The starting design is a 112-residue nanobody modelled against an ester cyclase, lying across several of the target's strands and the neighbouring loops.

Target: MDVQQIKQLVANFIEDIWNQRQYEKLELYLHPDYVDHSLPTTLSPNGLGLIKWIQATSQSFLHTTHIEDQVTEAGKTILKIKMRMTHVGIWRGIDATGAQVTTTGYRFYRVADGKIIEHWAAIDGTILENQLKQQINQGCKLPE

Starting nanobody: EVQLVESGGGLVQAGGSLRLSCVASGIITEYDELAWYRQPPGNERDWVATIFADETFYADSVKGRFTVSRDNAKNTLYLQMNSLEPEDTATYYCWDEKEEIWGQGTLVTVSS

Modelled complex:
Amino acid sequence: MDVQQIKQLVANFIEDIWNQRQYEKLELYLHPDYVDHSLPTTLSPNGLGLIKWIQATSQSFLHTTHIEDQVTEAGKTILKIKMRMTHVGIWRGIDATGAQVTTTGYRFYRVADGKIIEHWAAIDGTILENQLKQQINQGCKLPE
Amino acid sequence: EVQLVESGGGLVQAGGSLRLSCVASGIITEYDELAWYRQPPGNERDWVATIFADETFYADSVKGRFTVSRDNAKNTLYLQMNSLEPEDTATYYCWDEKEEIWGQGTLVTVSS
């Protein structure tokens, strides 16, 4: 695949799976040997584990991933992302608040045989927790 | 480009009902996160309800009394408010997560 095809594959995967939760499309994107190094150790590091992770986090937060930038070379792509979230379920003992929070991070994907085969991530969980505490103290703001 | 317009607010007696509408200028699908928030006079905004796909989410203070729904054919988000209390008095705003936009609001006043 060329650079443009890799970018489109990964962008479509983010939208269909992470944002829209259309799990029936997973086999369109993931290689059978897919390994996800970013999942909690309690989950299988594969496509099934990924689905369980998205389902588990979606119990507490409706989340949307936006790709801010993407650098692609030699079957590898790095995404700079922003995740917007709405706190809609209990999380760490905190009942749903409707707070709108944003975190940032990076996802690294390797592509082989026209499919995503490996994933690493660095997502800033500290910013998420601090923003949630701040929103609880100040209430929800309207944009100026 | 997308705009949201709320309507249906007004004065109502405690125990009464109102239905709010939020019409979007763009297309609404089941994959859009849409919500209602409210700002009581002199207070901060509070979350009311959210709809995404087939799921609805409610603040504890309105659970069982308010129902959020959407009609994609009409590009409209609804809030059915029953058993209204004076504490429900607020300006109600609809919100579109994808576009990061708010409506201008519709005032609901609940008298005792």

Numbering runs sequentially along each chain, without an antibody scheme. The binder's CDR1 and CDR2 meet target Gln20, Arg21, Gln22 and Leu62, its CDR3 glutamates pair with target Arg84, and its framework Tyr37 and Trp47 lie around target Gly98. All structures and outcomes here are computed predictions, and binding has not been measured. Each candidate is compared with the parent sequence, the best design so far.

## Candidate 1: Y31D

What happens when Tyr31 in the binder's CDR1 becomes aspartate?

Result: The modelled interaction gets weaker. Tyrosine rests against target Gln20 and Gln22. Aspartate keeps only Gln20 of that pair and sits near target Glu15, where like charges may repel.

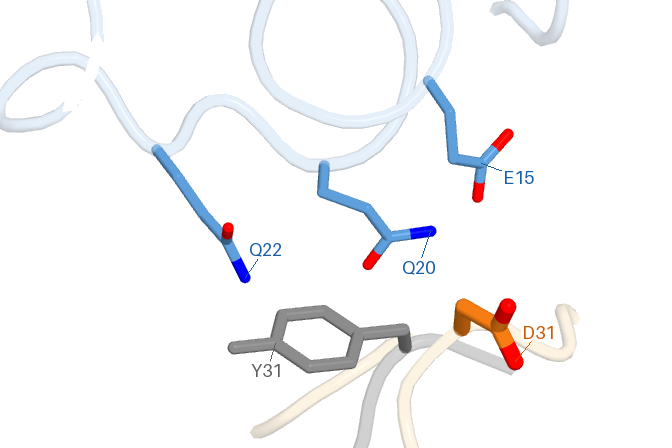
Y31D, with the old side chain gray, the new one orange, and target Glu15, Gln20 and Gln22 blue. These views use one predicted model apiece and draw its polar contacts as dashes; some don't hold up in repeat predictions, and the text doesn't count them.

## Candidate 2: K98W

How does tryptophan fare in place of CDR3's Lys98?

Result: It ranks far lower. Lysine only grazes target Arg84, yet with tryptophan the binder cannot be placed reliably, so there are no new contacts to explain the drop.

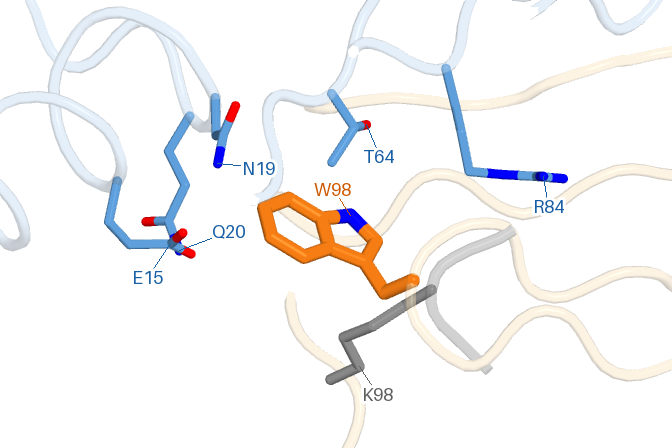
K98W, with target residues including Thr64 and Arg84.

## Candidate 3: F52Y

What does adding a hydroxyl to CDR2's Phe52 do?

Result: The candidate comes out behind in the prediction. Phenylalanine touches target Arg21 and Leu62. Tyrosine keeps Leu62 and hydrogen-bonds to the backbone of target Asn19, but leaves Arg21. Binder Tyr31, Phe57 and Glu97 also lose contacts, which may outweigh the gains.

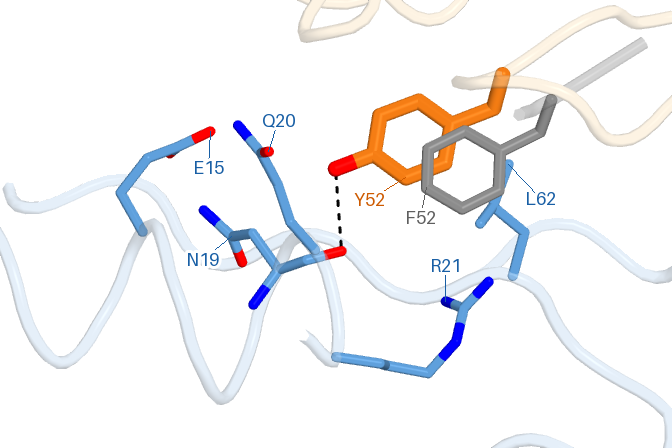
F52Y, with target residues including Asn19, Arg21 and Leu62.

## Candidate 4: E97L

What if leucine replaces Glu97 in CDR3?

Result: The modelled interface deteriorates. Glutamate hydrogen-bonds to target Thr64 and holds target Arg84 through a salt bridge and a backbone hydrogen bond. Leucine merely brushes these residues, suggesting that this polar patch needs a polar partner.

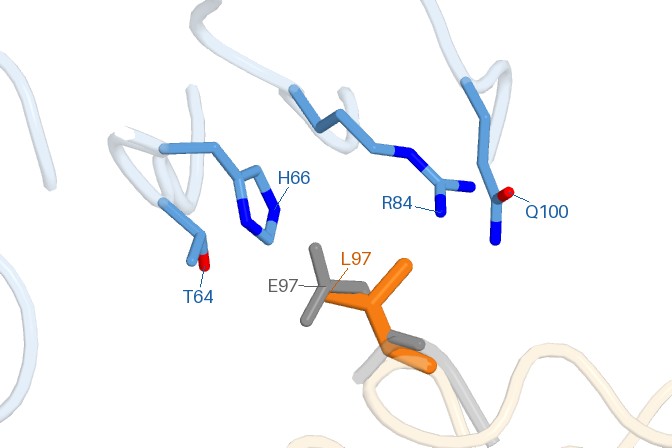
E97L, with target Thr64, His66, Arg84 and Gln100.

## Candidate 5: E33Y

Where does tyrosine in place of CDR1's Glu33 leave the design?

Result: It is inferior by the score. Both side chains contact target Leu62, but tyrosine loses the hydrogen bond to target Thr86. A new salt bridge from binder Glu55 to target Arg21 apparently does not compensate.

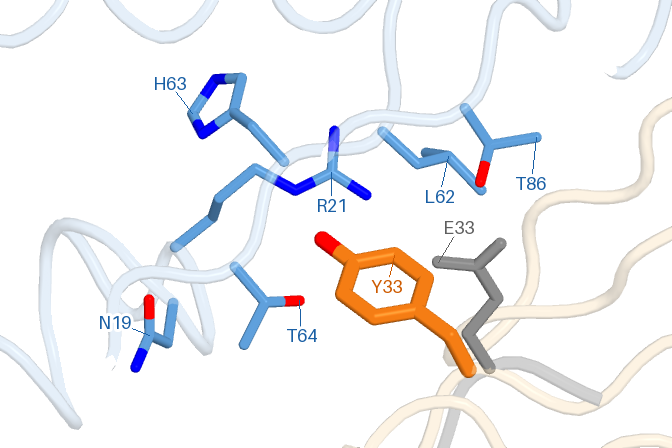
E33Y, with target residues including Arg21, Leu62 and Thr86.

## Candidate 6: T50V

What follows from swapping CDR2's Thr50 for valine?

Result: The ranking is essentially unchanged, and the parent sequence stays. Threonine scarcely reaches target Leu62, while the similarly sized, nonpolar valine settles against it without evident benefit.

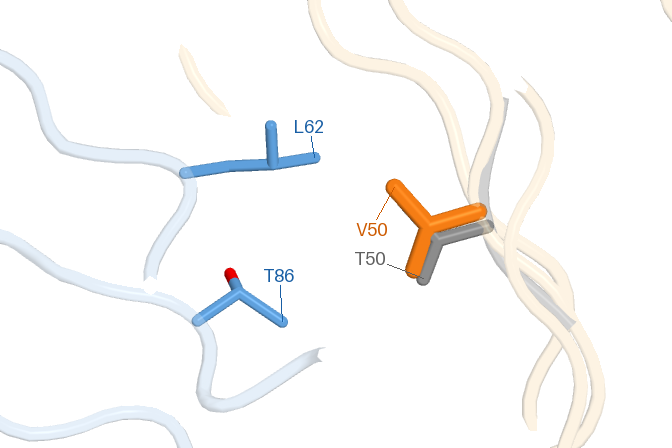
T50V, with target Leu62 and Thr86.

## Candidate 7: W95F

How does the design respond when CDR3's Trp95 becomes phenylalanine?

Result: It falls far behind in the prediction. Tryptophan lies against target Gln100, whereas phenylalanine yields no trustworthy arrangement of the complex. The larger ring may support the interface or the loop's shape.

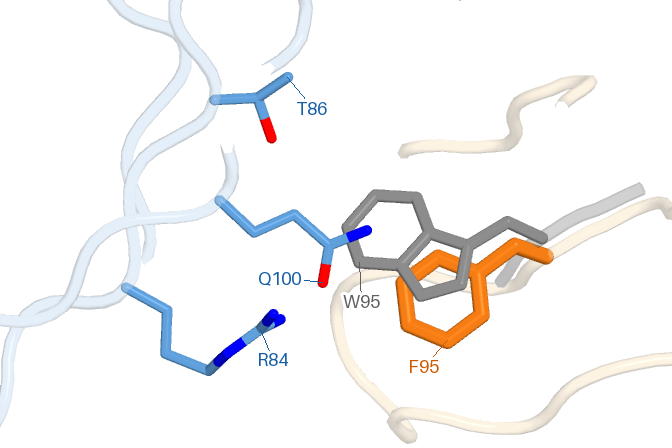
W95F, with target Arg84, Thr86 and Gln100.

## Candidate 8: Y31L

What about leucine for the binder's Tyr31?

Result: The modelled interaction gets much weaker. Leucine retains target Gln20 but loses Gln22, and binder Glu97 loses its hydrogen bond to target Thr64. Y31D shares both losses, so they do not explain the size of this drop.

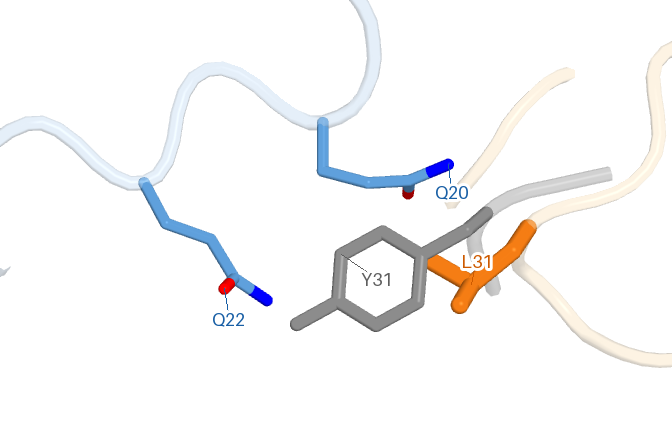
Y31L, with target Gln20 and Gln22.

## Candidate 9: F52W

What does tryptophan do in place of the binder's Phe52?

Result: The modelled interface improves, and F52W enters the parent sequence. Tryptophan keeps target Arg21 and Leu62 and also reaches Gln20. Its broader ring probably covers this patch more fully, and the gain comes even though binder Glu97 loses its hydrogen bond to target Thr64.

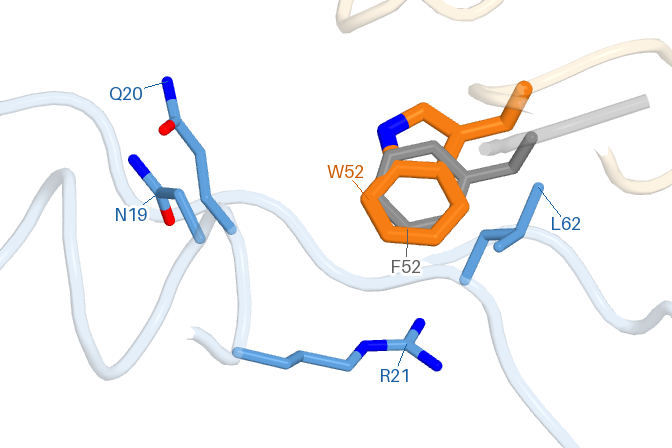
F52W, with target Asn19, Gln20, Arg21 and Leu62.

## Candidate 10: Y31Q

With Trp52 in the binder, how does glutamine compare with Tyr31?

Result: Glutamine ranks lower. In this parent sequence, tyrosine leans on target Gln20 and hydrogen-bonds to Gln22. Glutamine, although capable of hydrogen bonding, keeps only the Gln20 contact.

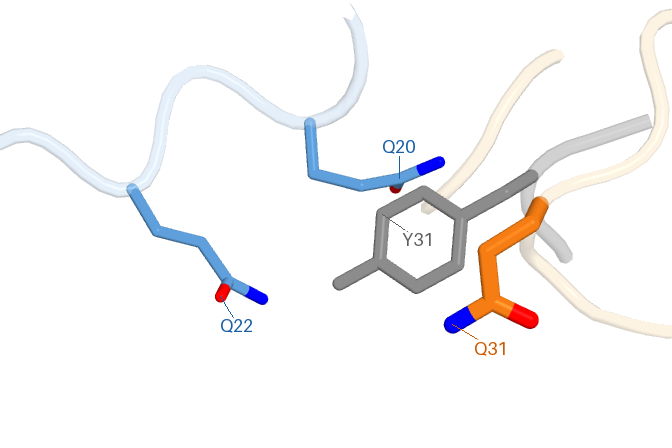
Y31Q, with target Gln20 and Gln22.

## Candidate 11: Y31T

And if threonine replaces the binder's Tyr31?

Result: The prediction puts it behind the parent sequence. Contact with target Gln20 survives, but the hydrogen bond to Gln22 goes, plausibly because threonine is too short to span both.

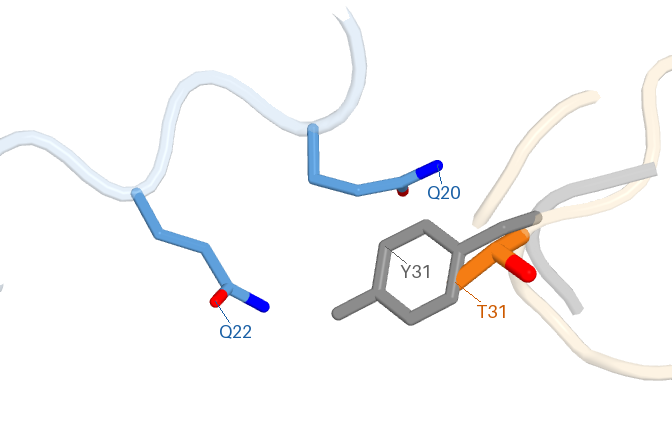
Y31T, with target Gln20 and Gln22.

## Candidate 12: E100D

What comes of shortening CDR3's Glu100 to aspartate?

Result: This candidate is superior by the score, so E100D joins F52W in the parent sequence. Glutamate forms salt bridges with target Lys82 and Arg84. Aspartate pairs only with Arg84, which binder Trp95 now also touches. A closer fit around that arginine may matter more than the lost bridge.

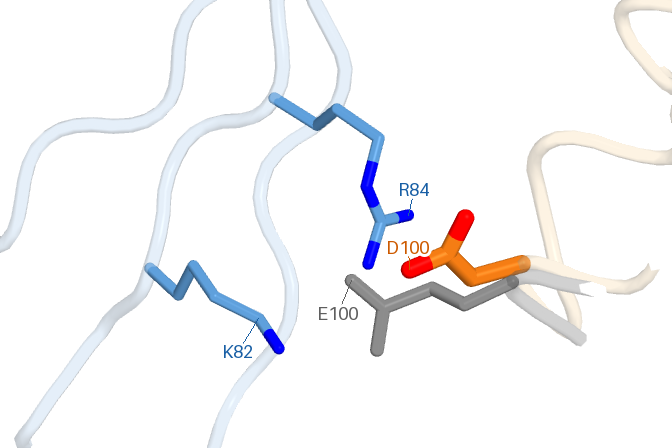
E100D, with target Lys82 and Arg84.

## Candidate 13: Y31L

How does leucine at position 31 fare in a binder carrying Trp52 and Asp100?

Result: The modelled interaction gets weaker. Leucine touches target Gln20 and adds a backbone hydrogen bond to it, but tyrosine's contact with target Gln22 is again missing, a likely source of the loss.

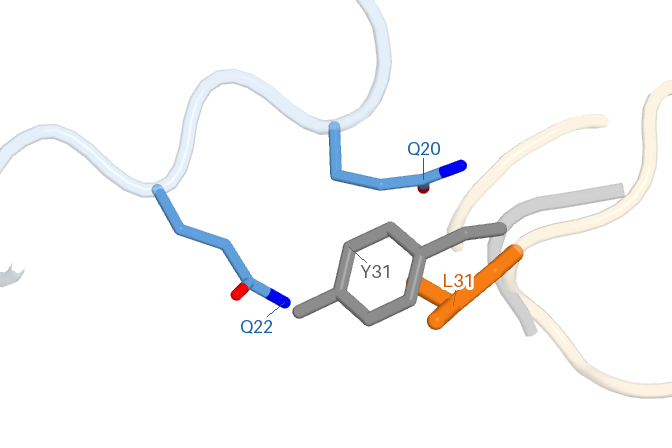
Y31L, with target Gln20 and Gln22.

## Candidate 14: E97D

What happens when the binder's Glu97 is shortened to aspartate?

Result: The modelled interface deteriorates sharply. In the current parent sequence, glutamate hydrogen-bonds to target Thr64 and His66 while pairing with Arg84. Aspartate preserves the polar links to Thr64 and Arg84, but loses its close packing against both and the bond to His66. Reach seems to matter alongside charge.

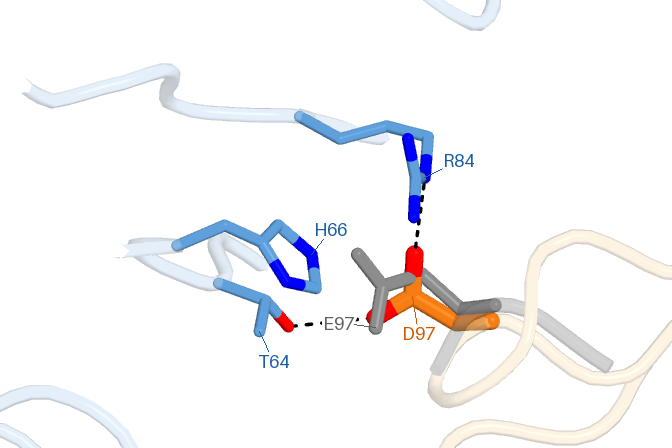
E97D, with target Thr64, His66 and Arg84.

## Candidate 15: D100Q

What if the binder's Asp100 becomes glutamine?

Result: The substitution ranks lower. The neutral amide still touches target Arg84 but cannot form a salt bridge. Binder Trp95 and Glu97 also lose contacts, suggesting that aspartate helps organize this cluster.

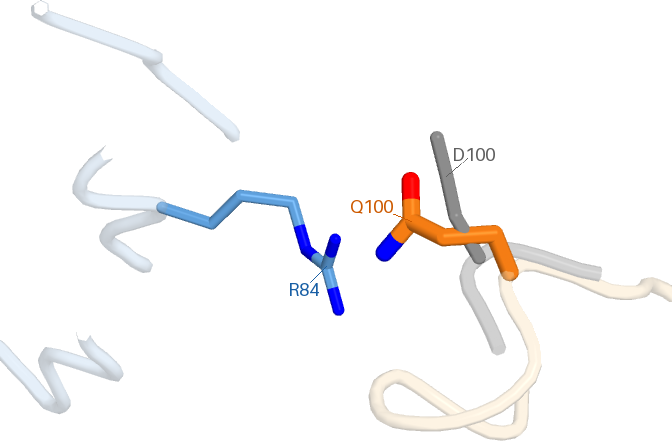
D100Q, with target Arg84.

## What the target wants

The best design overall is candidate 12, carrying F52W and E100D. It ranks far higher than the start, and its interface is predicted with confidence.

Final nanobody: EVQLVESGGGLVQAGGSLRLSCVASGIITEYDELAWYRQPPGNERDWVATIWADETFYADSVKGRFTVSRDNAKNTLYLQMNSLEPEDTATYYCWDEKEDIWGQGTLVTVSS

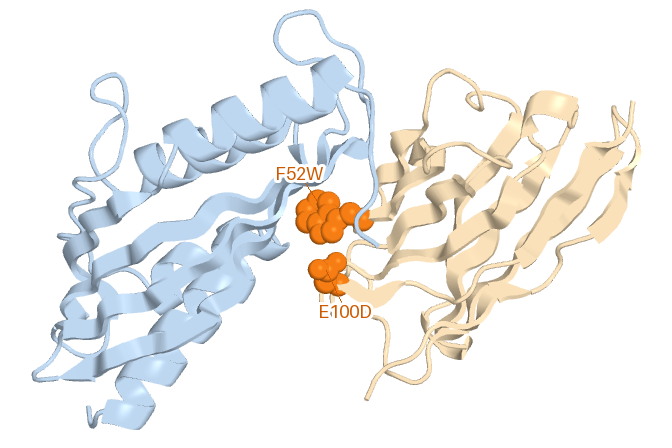
The final complex, with the target pale blue, the binder pale orange, and the F52W and E100D side chains as orange spheres.

The predictions favor an acidic CDR3 around target Arg84, with lengths suited to each site: glutamate at binder position 97, reaching target Thr64 and His66, and aspartate at 100. They also favor large aromatics on the binder, with Trp95 against target Arg84 and Gln100, Trp52 across target Gln20, Arg21 and Leu62, and Tyr31 spanning target Gln20 and Gln22. Binder Glu33, which hydrogen-bonds to target Thr86, is preferred over tyrosine. Binder Tyr37, Trp47 and Phe57 contribute further contacts, though no candidate tests them.

On the binder, the predictions argue against smaller residues at 31 or 95, tyrosine at 52, tryptophan at 98, shortening Glu97, and removing the charge at 97 or 100.